# Reworking a helical binder for 7,8-dihydroneopterin aldolase

Target, 7,8-dihydroneopterin aldolase from Lactobacillaceae: MKIKLNDMQFHSYIGFYPAEREVGQDITVNLTLTLPDRPLETYLSDDLTQTVNYGDVYDLVTAMATAKNEIKLIETLAAQMIQAIHQQFPNEIEQINVRIKKHNLPINGILDSAEIELVG

Starting binder: QSLIEQVEYFIKSYTNQKNEYEELLKQGDGNEEKYRRQIKRIEKHLADLYEFYIKLLKEEAAQQ

Predicted complex (target, then binder):
Amino acid sequence: MKIKLNDMQFHSYIGFYPAEREVGQDITVNLTLTLPDRPLETYLSDDLTQTVNYGDVYDLVTAMATAKNEIKLIETLAAQMIQAIHQQFPNEIEQINVRIKKHNLPINGILDSAEIELVG
Amino acid sequence: QSLIEQVEYFIKSYTNQKNEYEELLKQGDGNEEKYRRQIKRIEKHLADLYEFYIKLLKEEAAQQ
């Protein structure tokens, strides 16, 4: 079974340049949690203990995405999200796929976004 | 490079990017909604950069 948190938008203080980290920028996070395969009957009981609370996952991602901790790379932020989610839900999640889009790129040219995808 | 110089560079860079998207918008290639969305994102970021820039300039003047 997969739980997907799609198009989560945050104002994040991540960036290579100090001025970037001071001003912040909008990022978009997409998250896919792959849980162990279970019989369909597992979910017929309407039991919260049989799943991962995506509200708790959202709160954790929000705290990390909006933290002022001088992180330079969206790769580092993605790795920290994966680590924190596994630590909060030990033995409940087989795989986490994180995609982070950076929309503001201080480059000579135009590009809609840069996206990284990390799996762990 | 100082924070003021970095912000000035970013304002120039994002202003140039906005102008490039505005030119693409005039061409009418069927991607107009995407170009308008990108222009709005850049305008929002430029507003944040100018706010910070004004703050930095005030701080510099106060240290005179």

The structures and binding outcomes below were all computed by models; none was measured in an experiment.

## Helix 1 over Y17–E20, and the contacts at I110 and V23

F10Y/D48I made predicted binding much weaker than in the starting design, which stayed the parent sequence. Binder F10, on helix 1, had rested against target Y17, A19, E20 and P106; Y10 kept all of these except Y17. On helix 2, position 48 only grazed target H11 and V23, before and after. The tyrosine hydroxyl may have suited this largely nonpolar spot poorly, but the two mutations were not separated.

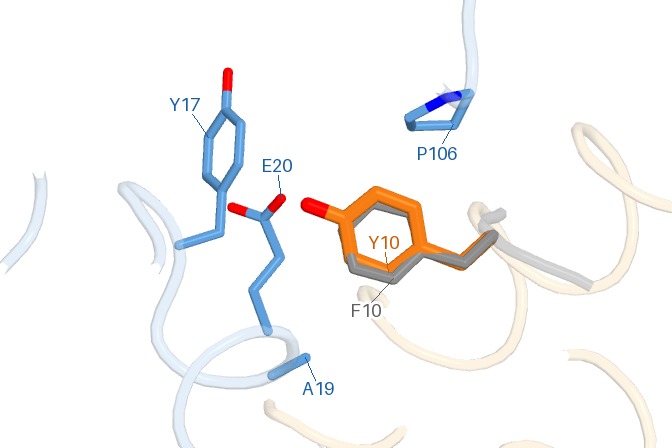
F10Y on the binder, with the old side chain in gray, the new one in orange and target residues Y17, A19, E20 and P106 in blue. Throughout, dashed lines are the polar contacts of just the one model drawn; some don't hold up in repeat predictions, and the text doesn't count them.

According to the prediction, E20I/L49I made the binder better at holding the target, and both mutations were carried into the new parent sequence. Binder position 20, on helix 1, lay against target I110 in both versions. A nonpolar isoleucine probably suits that neighbor better than a charged glutamate. On helix 2, I49 touched target V23 more lightly than L49 had. Binder Y9 gained contact with target P106, while Y21, K34 and Q38 lost their contacts with target D112. The gain belongs to the pair, since neither mutation was tested alone.

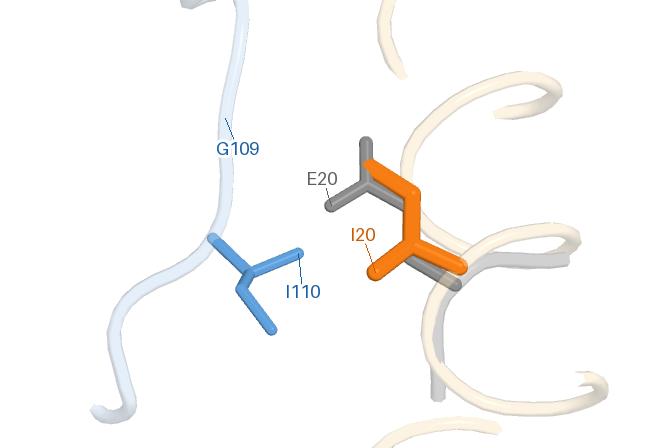
E20I on the binder, beside target residues G109 and I110.

The model said D48N/I49V left the interface with the target about as strong as before, so the parent sequence did not change. Both positions sit on helix 2, where residue 48 brushed target H11 and V23 and residue 49 brushed V23; the new side chains did the same. Binder Y14 lost its hydrogen bond to the backbone of target L105. Small changes in size and charge probably matter little where contact is this light.

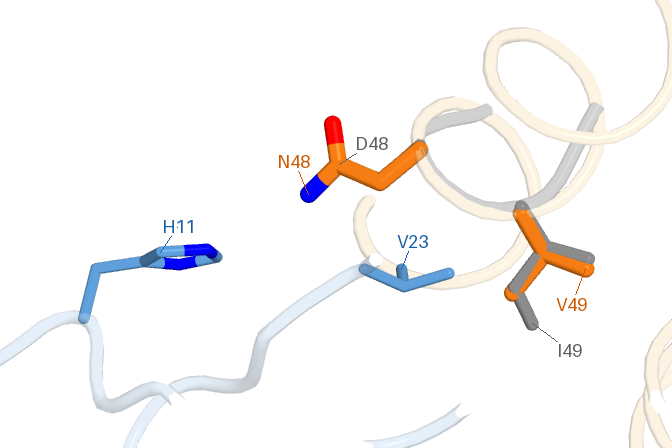
D48N and I49V on the binder, near target residues H11 and V23.

## The P106–I107 loop and the A19 contact

Due to K12R/S13I, the predicted interaction was essentially undisturbed, and the parent sequence was kept. Binder residue 12 had no lasting contact with the target as either lysine or arginine. S13 had touched target P106 and hydrogen-bonded to the backbone of I107; I13 gave up that bond but lay against P106, I107 and N108. Y9 lost its contacts with P106, and Y14 its bond to the L105 backbone. The wider nonpolar contact of I13 may have made up for the lost hydrogen bonds.

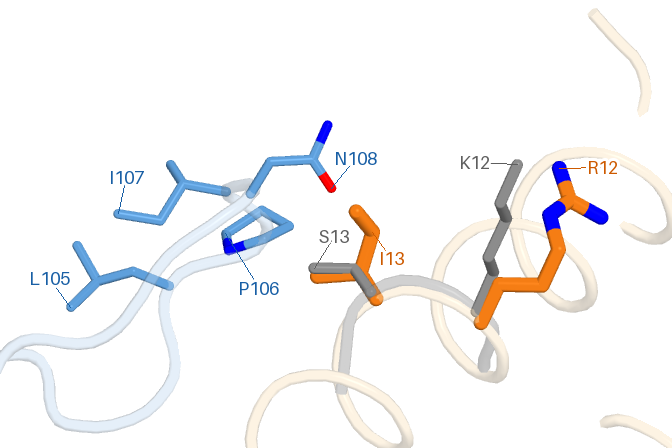
S13I and K12R on the binder, with target residues L105, P106, I107 and N108.

Q6E/Y21H made predicted binding weaker, and the parent sequence stayed in place. Binder Q6, on helix 1, touched target A19 and hydrogen-bonded to its backbone, and E6 kept both interactions. H21 still lay against target I110, as Y21 had. Elsewhere, Q38 gained a hydrogen bond to target D112, while Q17 lost one to the backbone of G109. Putting a charge where a neutral amide had served may have been costly, though Y21H could equally be responsible.

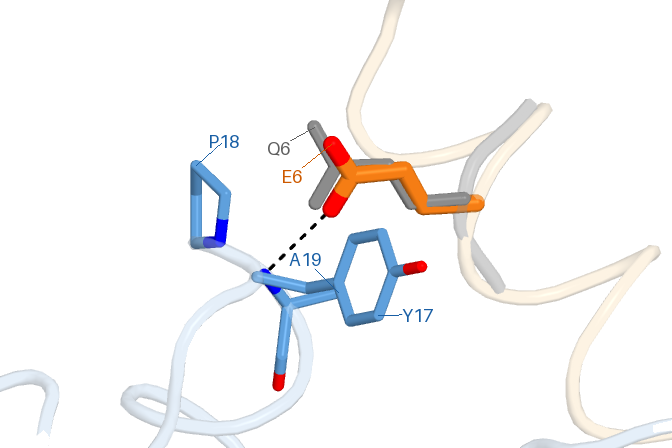
Q6E on the binder, with target residues Y17, P18 and A19.

According to the prediction, Y9F/I49A made the binder much worse at holding the target, so neither mutation was kept. Binder Y9 had rested against target P106 and hydrogen-bonded to its backbone. F9 has no hydroxyl to form that bond, and it only skimmed P106. A49 touched target V23 as lightly as I49 had. Y14 also lost its hydrogen bonds to the backbones of N104 and L105. The lost bonds may have contributed, but K12R/S13I had lost the Y9 bond at no predicted cost, so the contacts leave the size of the drop unexplained.

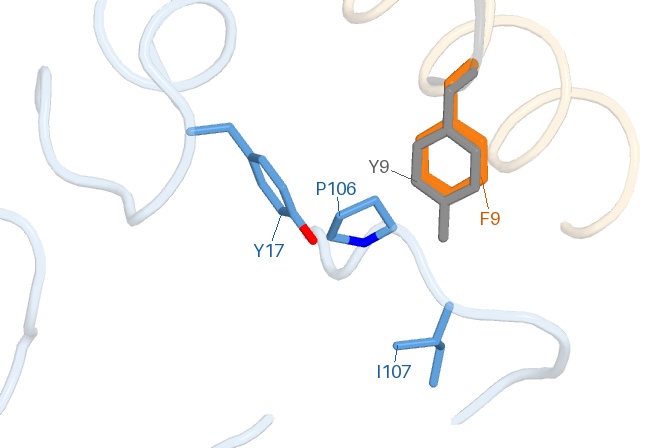
Y9F on the binder, near target residues Y17, P106 and I107.

The model said Q6R/V7N greatly weakened the interface with the target, and the parent sequence was retained. R6 lay against target Y17 and A19 but lost the hydrogen bond that Q6 had made to the A19 backbone. The neighboring N7 brushed A19 and V23, where V7 had brushed A19 alone. Binder Y9 lost contact with target P106, and Y14 its bond to the L105 backbone. Losing the Q6 bond may have hurt, but V7N came along with it and its share is unknown.

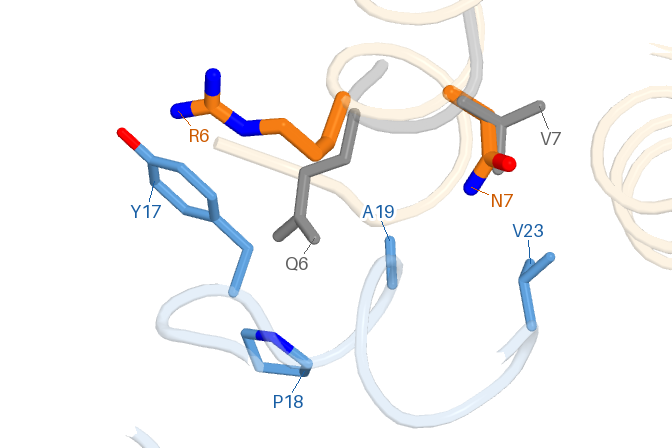
Q6R and V7N on the binder, with target residues Y17, P18, A19 and V23.

## Q17, Y14 and the target loop from N104 to I110

Due to Q17A/L24Y, the predicted interaction was severely undermined, and the parent sequence was unchanged. Binder Q17, midway along helix 1, had hydrogen-bonded to the backbones of target L105, I107 and G109 and rested against I110. A17 merely grazed I110. Y24 lost the slight touch on I110 that L24 had made. Y21 and Q38 gained contacts with target D112, but these did not rescue the prediction. Alanine cannot form side-chain hydrogen bonds, which probably explains part of the loss.

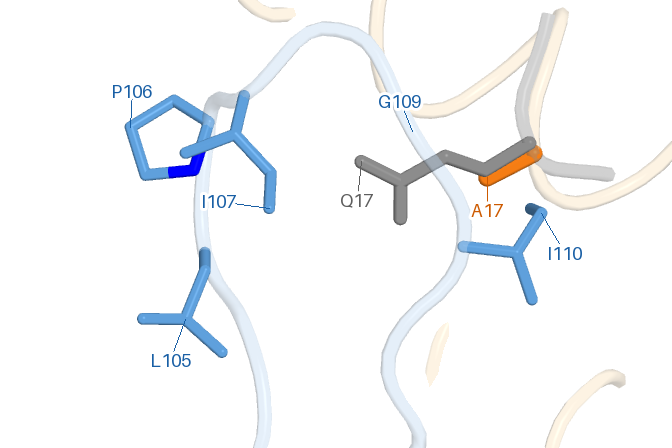
Q17A on the binder, beside target residues L105, P106, I107, G109 and I110.

Q17Y/F52D made predicted binding much weaker, so the parent sequence stood. Binder F52, on helix 2, had lain against target A19, E22 and V23, while Q17 held the loop as described above. The model could not place either new side chain reliably, so the new contacts cannot be described. An acidic residue in place of F52, close to target E22, may have been unfavorable, but Q17Y was changed at the same time.

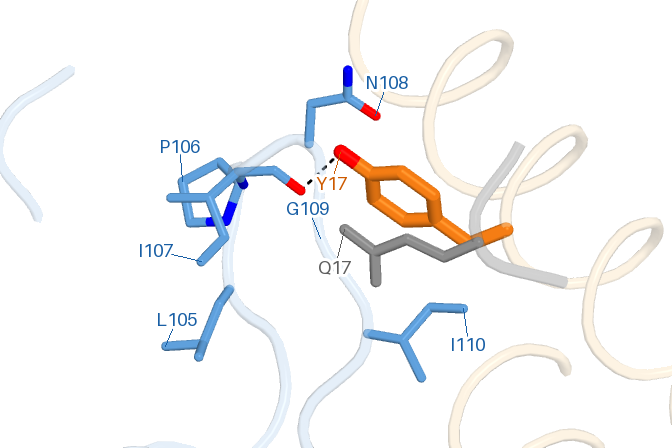
Q17Y on the binder, with target residues L105, P106, I107, N108, G109 and I110.

According to the prediction, Y14N/Q38M made the binder worse at holding the target, and neither mutation was adopted. Binder Y14, on helix 1, had covered target N104, L105 and P106 and hydrogen-bonded to the backbones of the first two. N14 had no lasting contact with the target. On helix 2, M38 touched target D112 more fully than Q38 had. Y9 and S13 both lost contact with P106. Asparagine is smaller than tyrosine and has no aromatic ring, which may account for the emptied site.

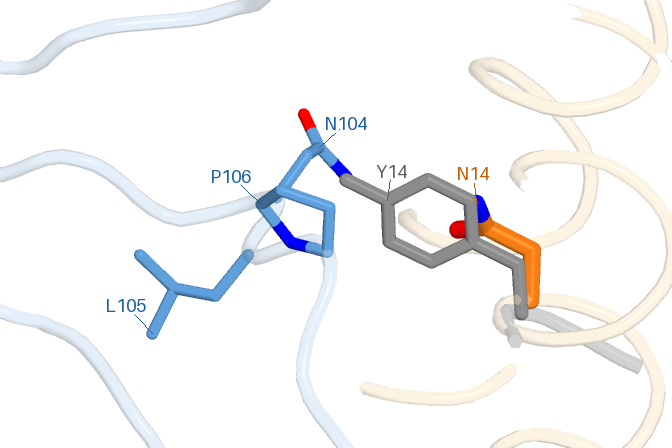
Y14N on the binder, facing target residues N104, L105 and P106.

## F10 again, and the N104–D112 stretch

The model said L3I/F10W greatly weakened the interface with the target, and the parent sequence was kept. W10 touched the same four target residues as F10: Y17, A19, E20 and P106. Near the start of helix 1, L3 had rested against target P18 and A19, but I3 only brushed A19. Q6 shifted from A19 to Y17 and lost its hydrogen bond to the A19 backbone. The larger tryptophan may have crowded its neighbors, though L3I may also have played a part.

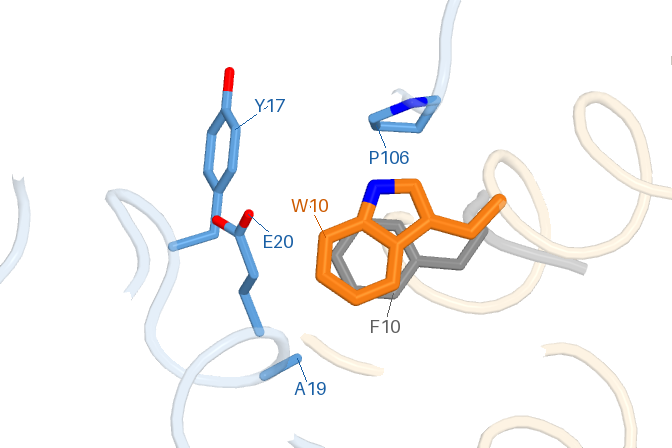
F10W on the binder, with target residues Y17, A19, E20 and P106.

Due to F10Y/I20D, the predicted interaction was severely undermined, and the parent sequence remained. Y10 touched all four of F10's target residues, and D20 still lay against target I110. Binder Y21, K34 and Q38 gained contacts with target D112, while Q6 lost contact with A19 and Y9 lost its contacts with P106. A charged aspartate is probably a poor partner for nonpolar I110, though F10Y may have added to the loss.

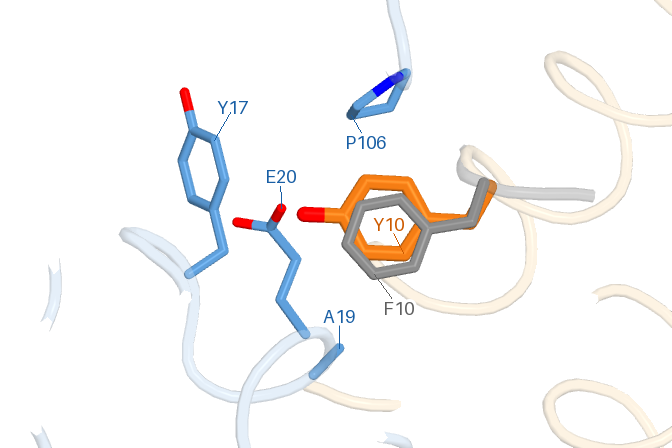
F10Y on the binder, beside target residues Y17, A19, E20 and P106.

Y14F/Q38N made predicted binding stronger, and both mutations joined E20I/L49I in the new parent sequence. F14 gave up the hydrogen bonds of Y14 but still lay against target N104, L105 and P106. N38 formed a hydrogen bond to target D112, which Q38 had only skimmed. Binder R41 gained hydrogen bonds to N104 and to the backbone of H103, while Q17 lost one to the backbone of G109. The aromatic surface at position 14 may matter more than its hydroxyl, but the pair was never split.

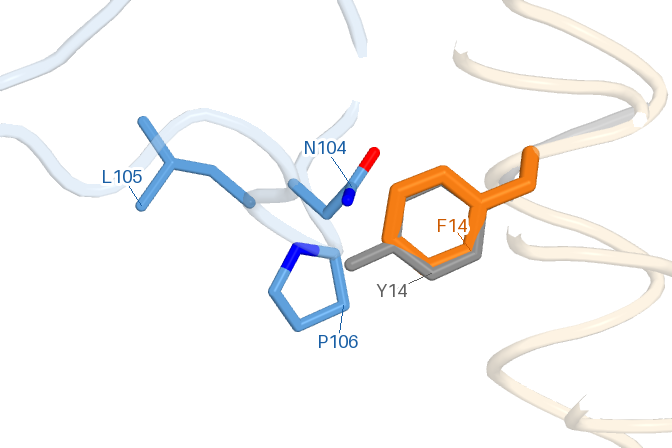
Y14F on the binder, against target residues N104, L105 and P106.

## The E22–V23 edge, I110 and the H103–N104 turn

According to the prediction, I20H/F52K made the binder much worse at holding the target, so the parent sequence did not change. H20 still lay against target I110. K52 kept F52's contacts with target E22 and V23 and added a salt bridge with E22. L3 gained contact with E22 and I49 with V23, while Y9 lost its bond to the P106 backbone and N38 its bond to D112. The polar histidine may have suited I110 poorly; the new salt bridge, at any rate, did not prevent the drop.

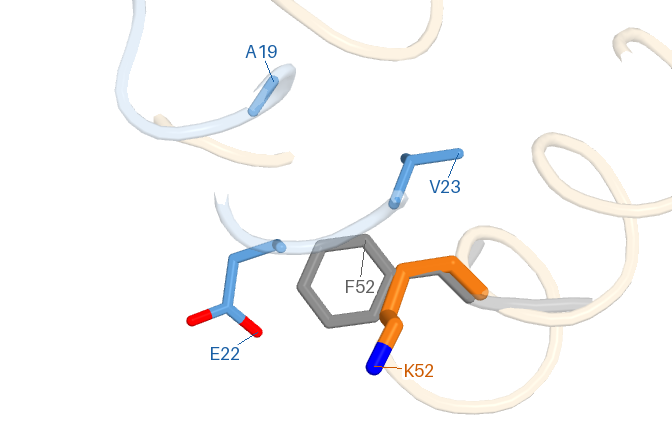
F52K on the binder, near target residues A19, E22 and V23.

The model said V7L/Q63A left the interface with the target about as strong as before, and the parent sequence was kept. L7 lay against target A19, which V7 had only brushed, and Q6 gained contact with Y17. Residue 63, near the end of helix 2, had no lasting contact with the target in either form. A larger nonpolar side chain was evidently tolerated beside A19 in the model, but brought no predicted gain.

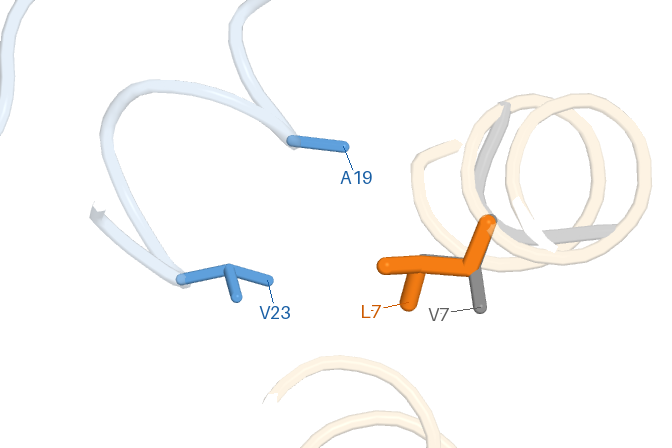
V7L on the binder, with target residues A19 and V23.

Due to I20F/L24M, the predicted interaction was essentially undisturbed, and the parent sequence stayed. F20 rested against target I110 as I20 had, while M24 lost L24's slight touch on the same residue. Y21 gained a hydrogen bond to target D112, but N38 lost its own, and Q17 lost one to the backbone of I107. One nonpolar side chain replacing another beside I110 probably explains the small effect.

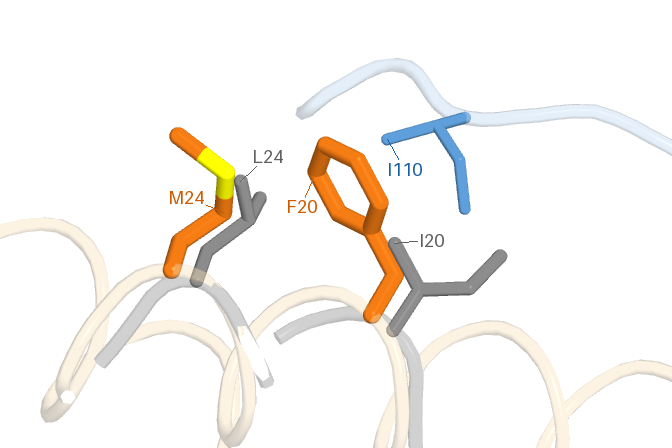
I20F and L24M on the binder, beside target residue I110.

H45K/D48A made predicted binding much weaker, and the parent sequence was retained. Binder H45, on helix 2, had rested against target Q25 and N104. K45 kept Q25 and formed hydrogen bonds to the backbones of H103 and N104, but R41 lost its own bonds to those two residues. A48 touched V23 but no longer H11. Contacts were both gained and lost, and they do not explain so large a drop.

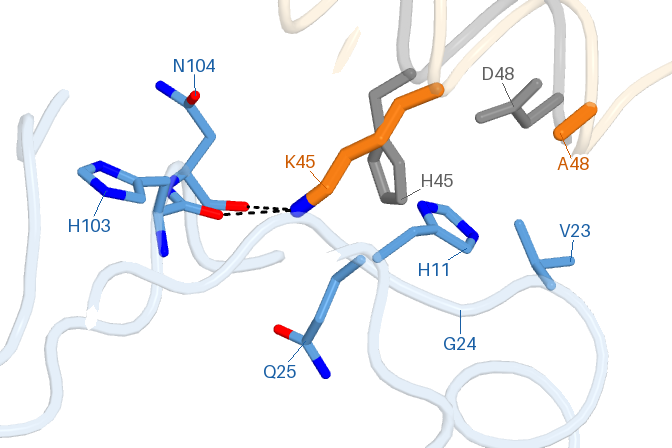
H45K and D48A on the binder, with target residues H11, V23, G24, Q25, H103 and N104.

According to the prediction, F14R/K34R made the binder much worse at holding the target, and neither mutation was kept. R14 touched and hydrogen-bonded to target N104 but lost F14's contacts with L105 and P106. On helix 2, R34 preserved K34's salt bridge with target D112. S13 and Y9 also lost contacts with P106. A charged, flexible side chain is probably a poor substitute for an aromatic ring beside L105 and P106.

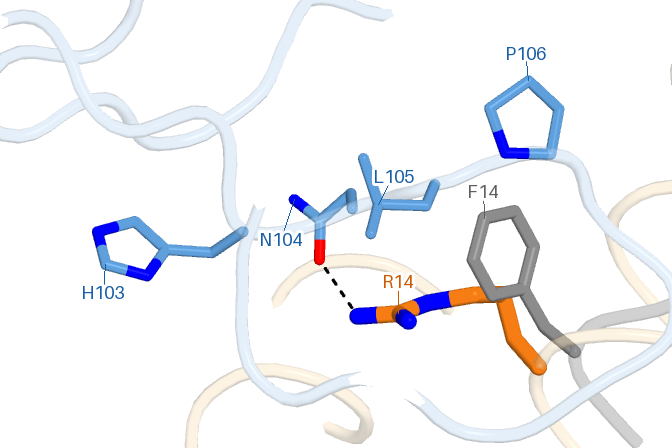
F14R on the binder, with target residues H103, N104, L105 and P106.

The model said Y21W/F52K weakened the interface with the target, so the parent sequence was left as it was. W21 touched target L111 as well as I110, where Y21 had touched only I110. K52 still lay against target E22 and V23, this time without a salt bridge. L3 and I49 gained contacts with E22 and V23, while Y9 lost its bond to the P106 backbone. Replacing an aromatic ring with a charged chain beside V23 may have been costly, though Y21W was not tested separately.

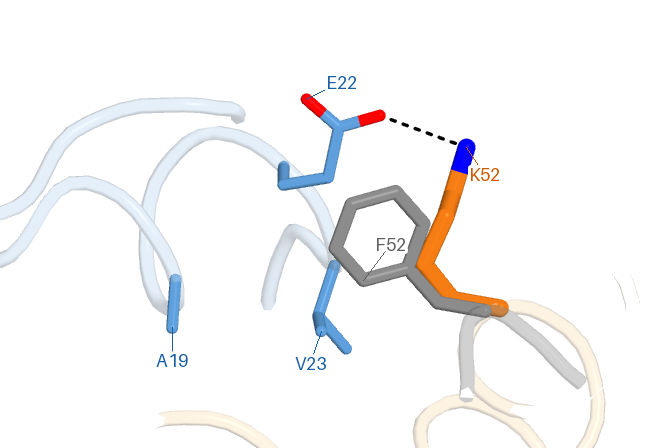
F52K on the binder, with target residues A19, E22 and V23.

## The best design

The best design overall carried Y14F/E20I/Q38N/L49I, and its predicted binding was far stronger than that of the starting binder.

Final binder: QSLIEQVEYFIKSFTNQKNIYEELLKQGDGNEEKYRRNIKRIEKHLADIYEFYIKLLKEEAAQQ

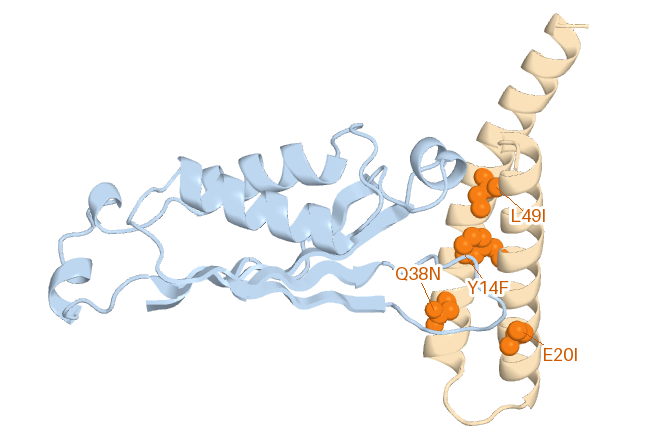
The whole final complex, with the target in pale blue, the binder in pale orange and the side chains that differ from the start as orange spheres.

## What this target wants from a binder

The predictions favor a nonpolar and aromatic strip along helix 1, backed by polar contacts from helix 2. Phenylalanine is the best choice seen at position 10, against target Y17, A19, E20 and P106; tyrosine and tryptophan appeared only in much weaker variants, always with a second mutation. Position 14 favors an aromatic ring over target N104, L105 and P106, and asparagine or arginine there is best avoided. Position 20 favors a nonpolar side chain against I110: isoleucine and phenylalanine did well, while aspartate and histidine came with large losses.

Glutamine looks worth keeping at position 17, where it hydrogen-bonds to the loop backbone, and at position 6, where it does the same at A19. Tyrosine at position 9 is the safer choice, although its hydrogen bond was not always needed. Position 13 accepted either serine or isoleucine.

On helix 2, the predictions favor phenylalanine at position 52, beside E22 and V23; lysine and aspartate appeared only in weaker variants. A basic residue at position 34 can pair with target D112, and asparagine at position 38 can hydrogen-bond to it. Histidine at position 45 is best left alone. Positions 7, 48 and 49 tolerated some modest changes. Most mutations were tested in pairs, so the advice for any single position remains provisional.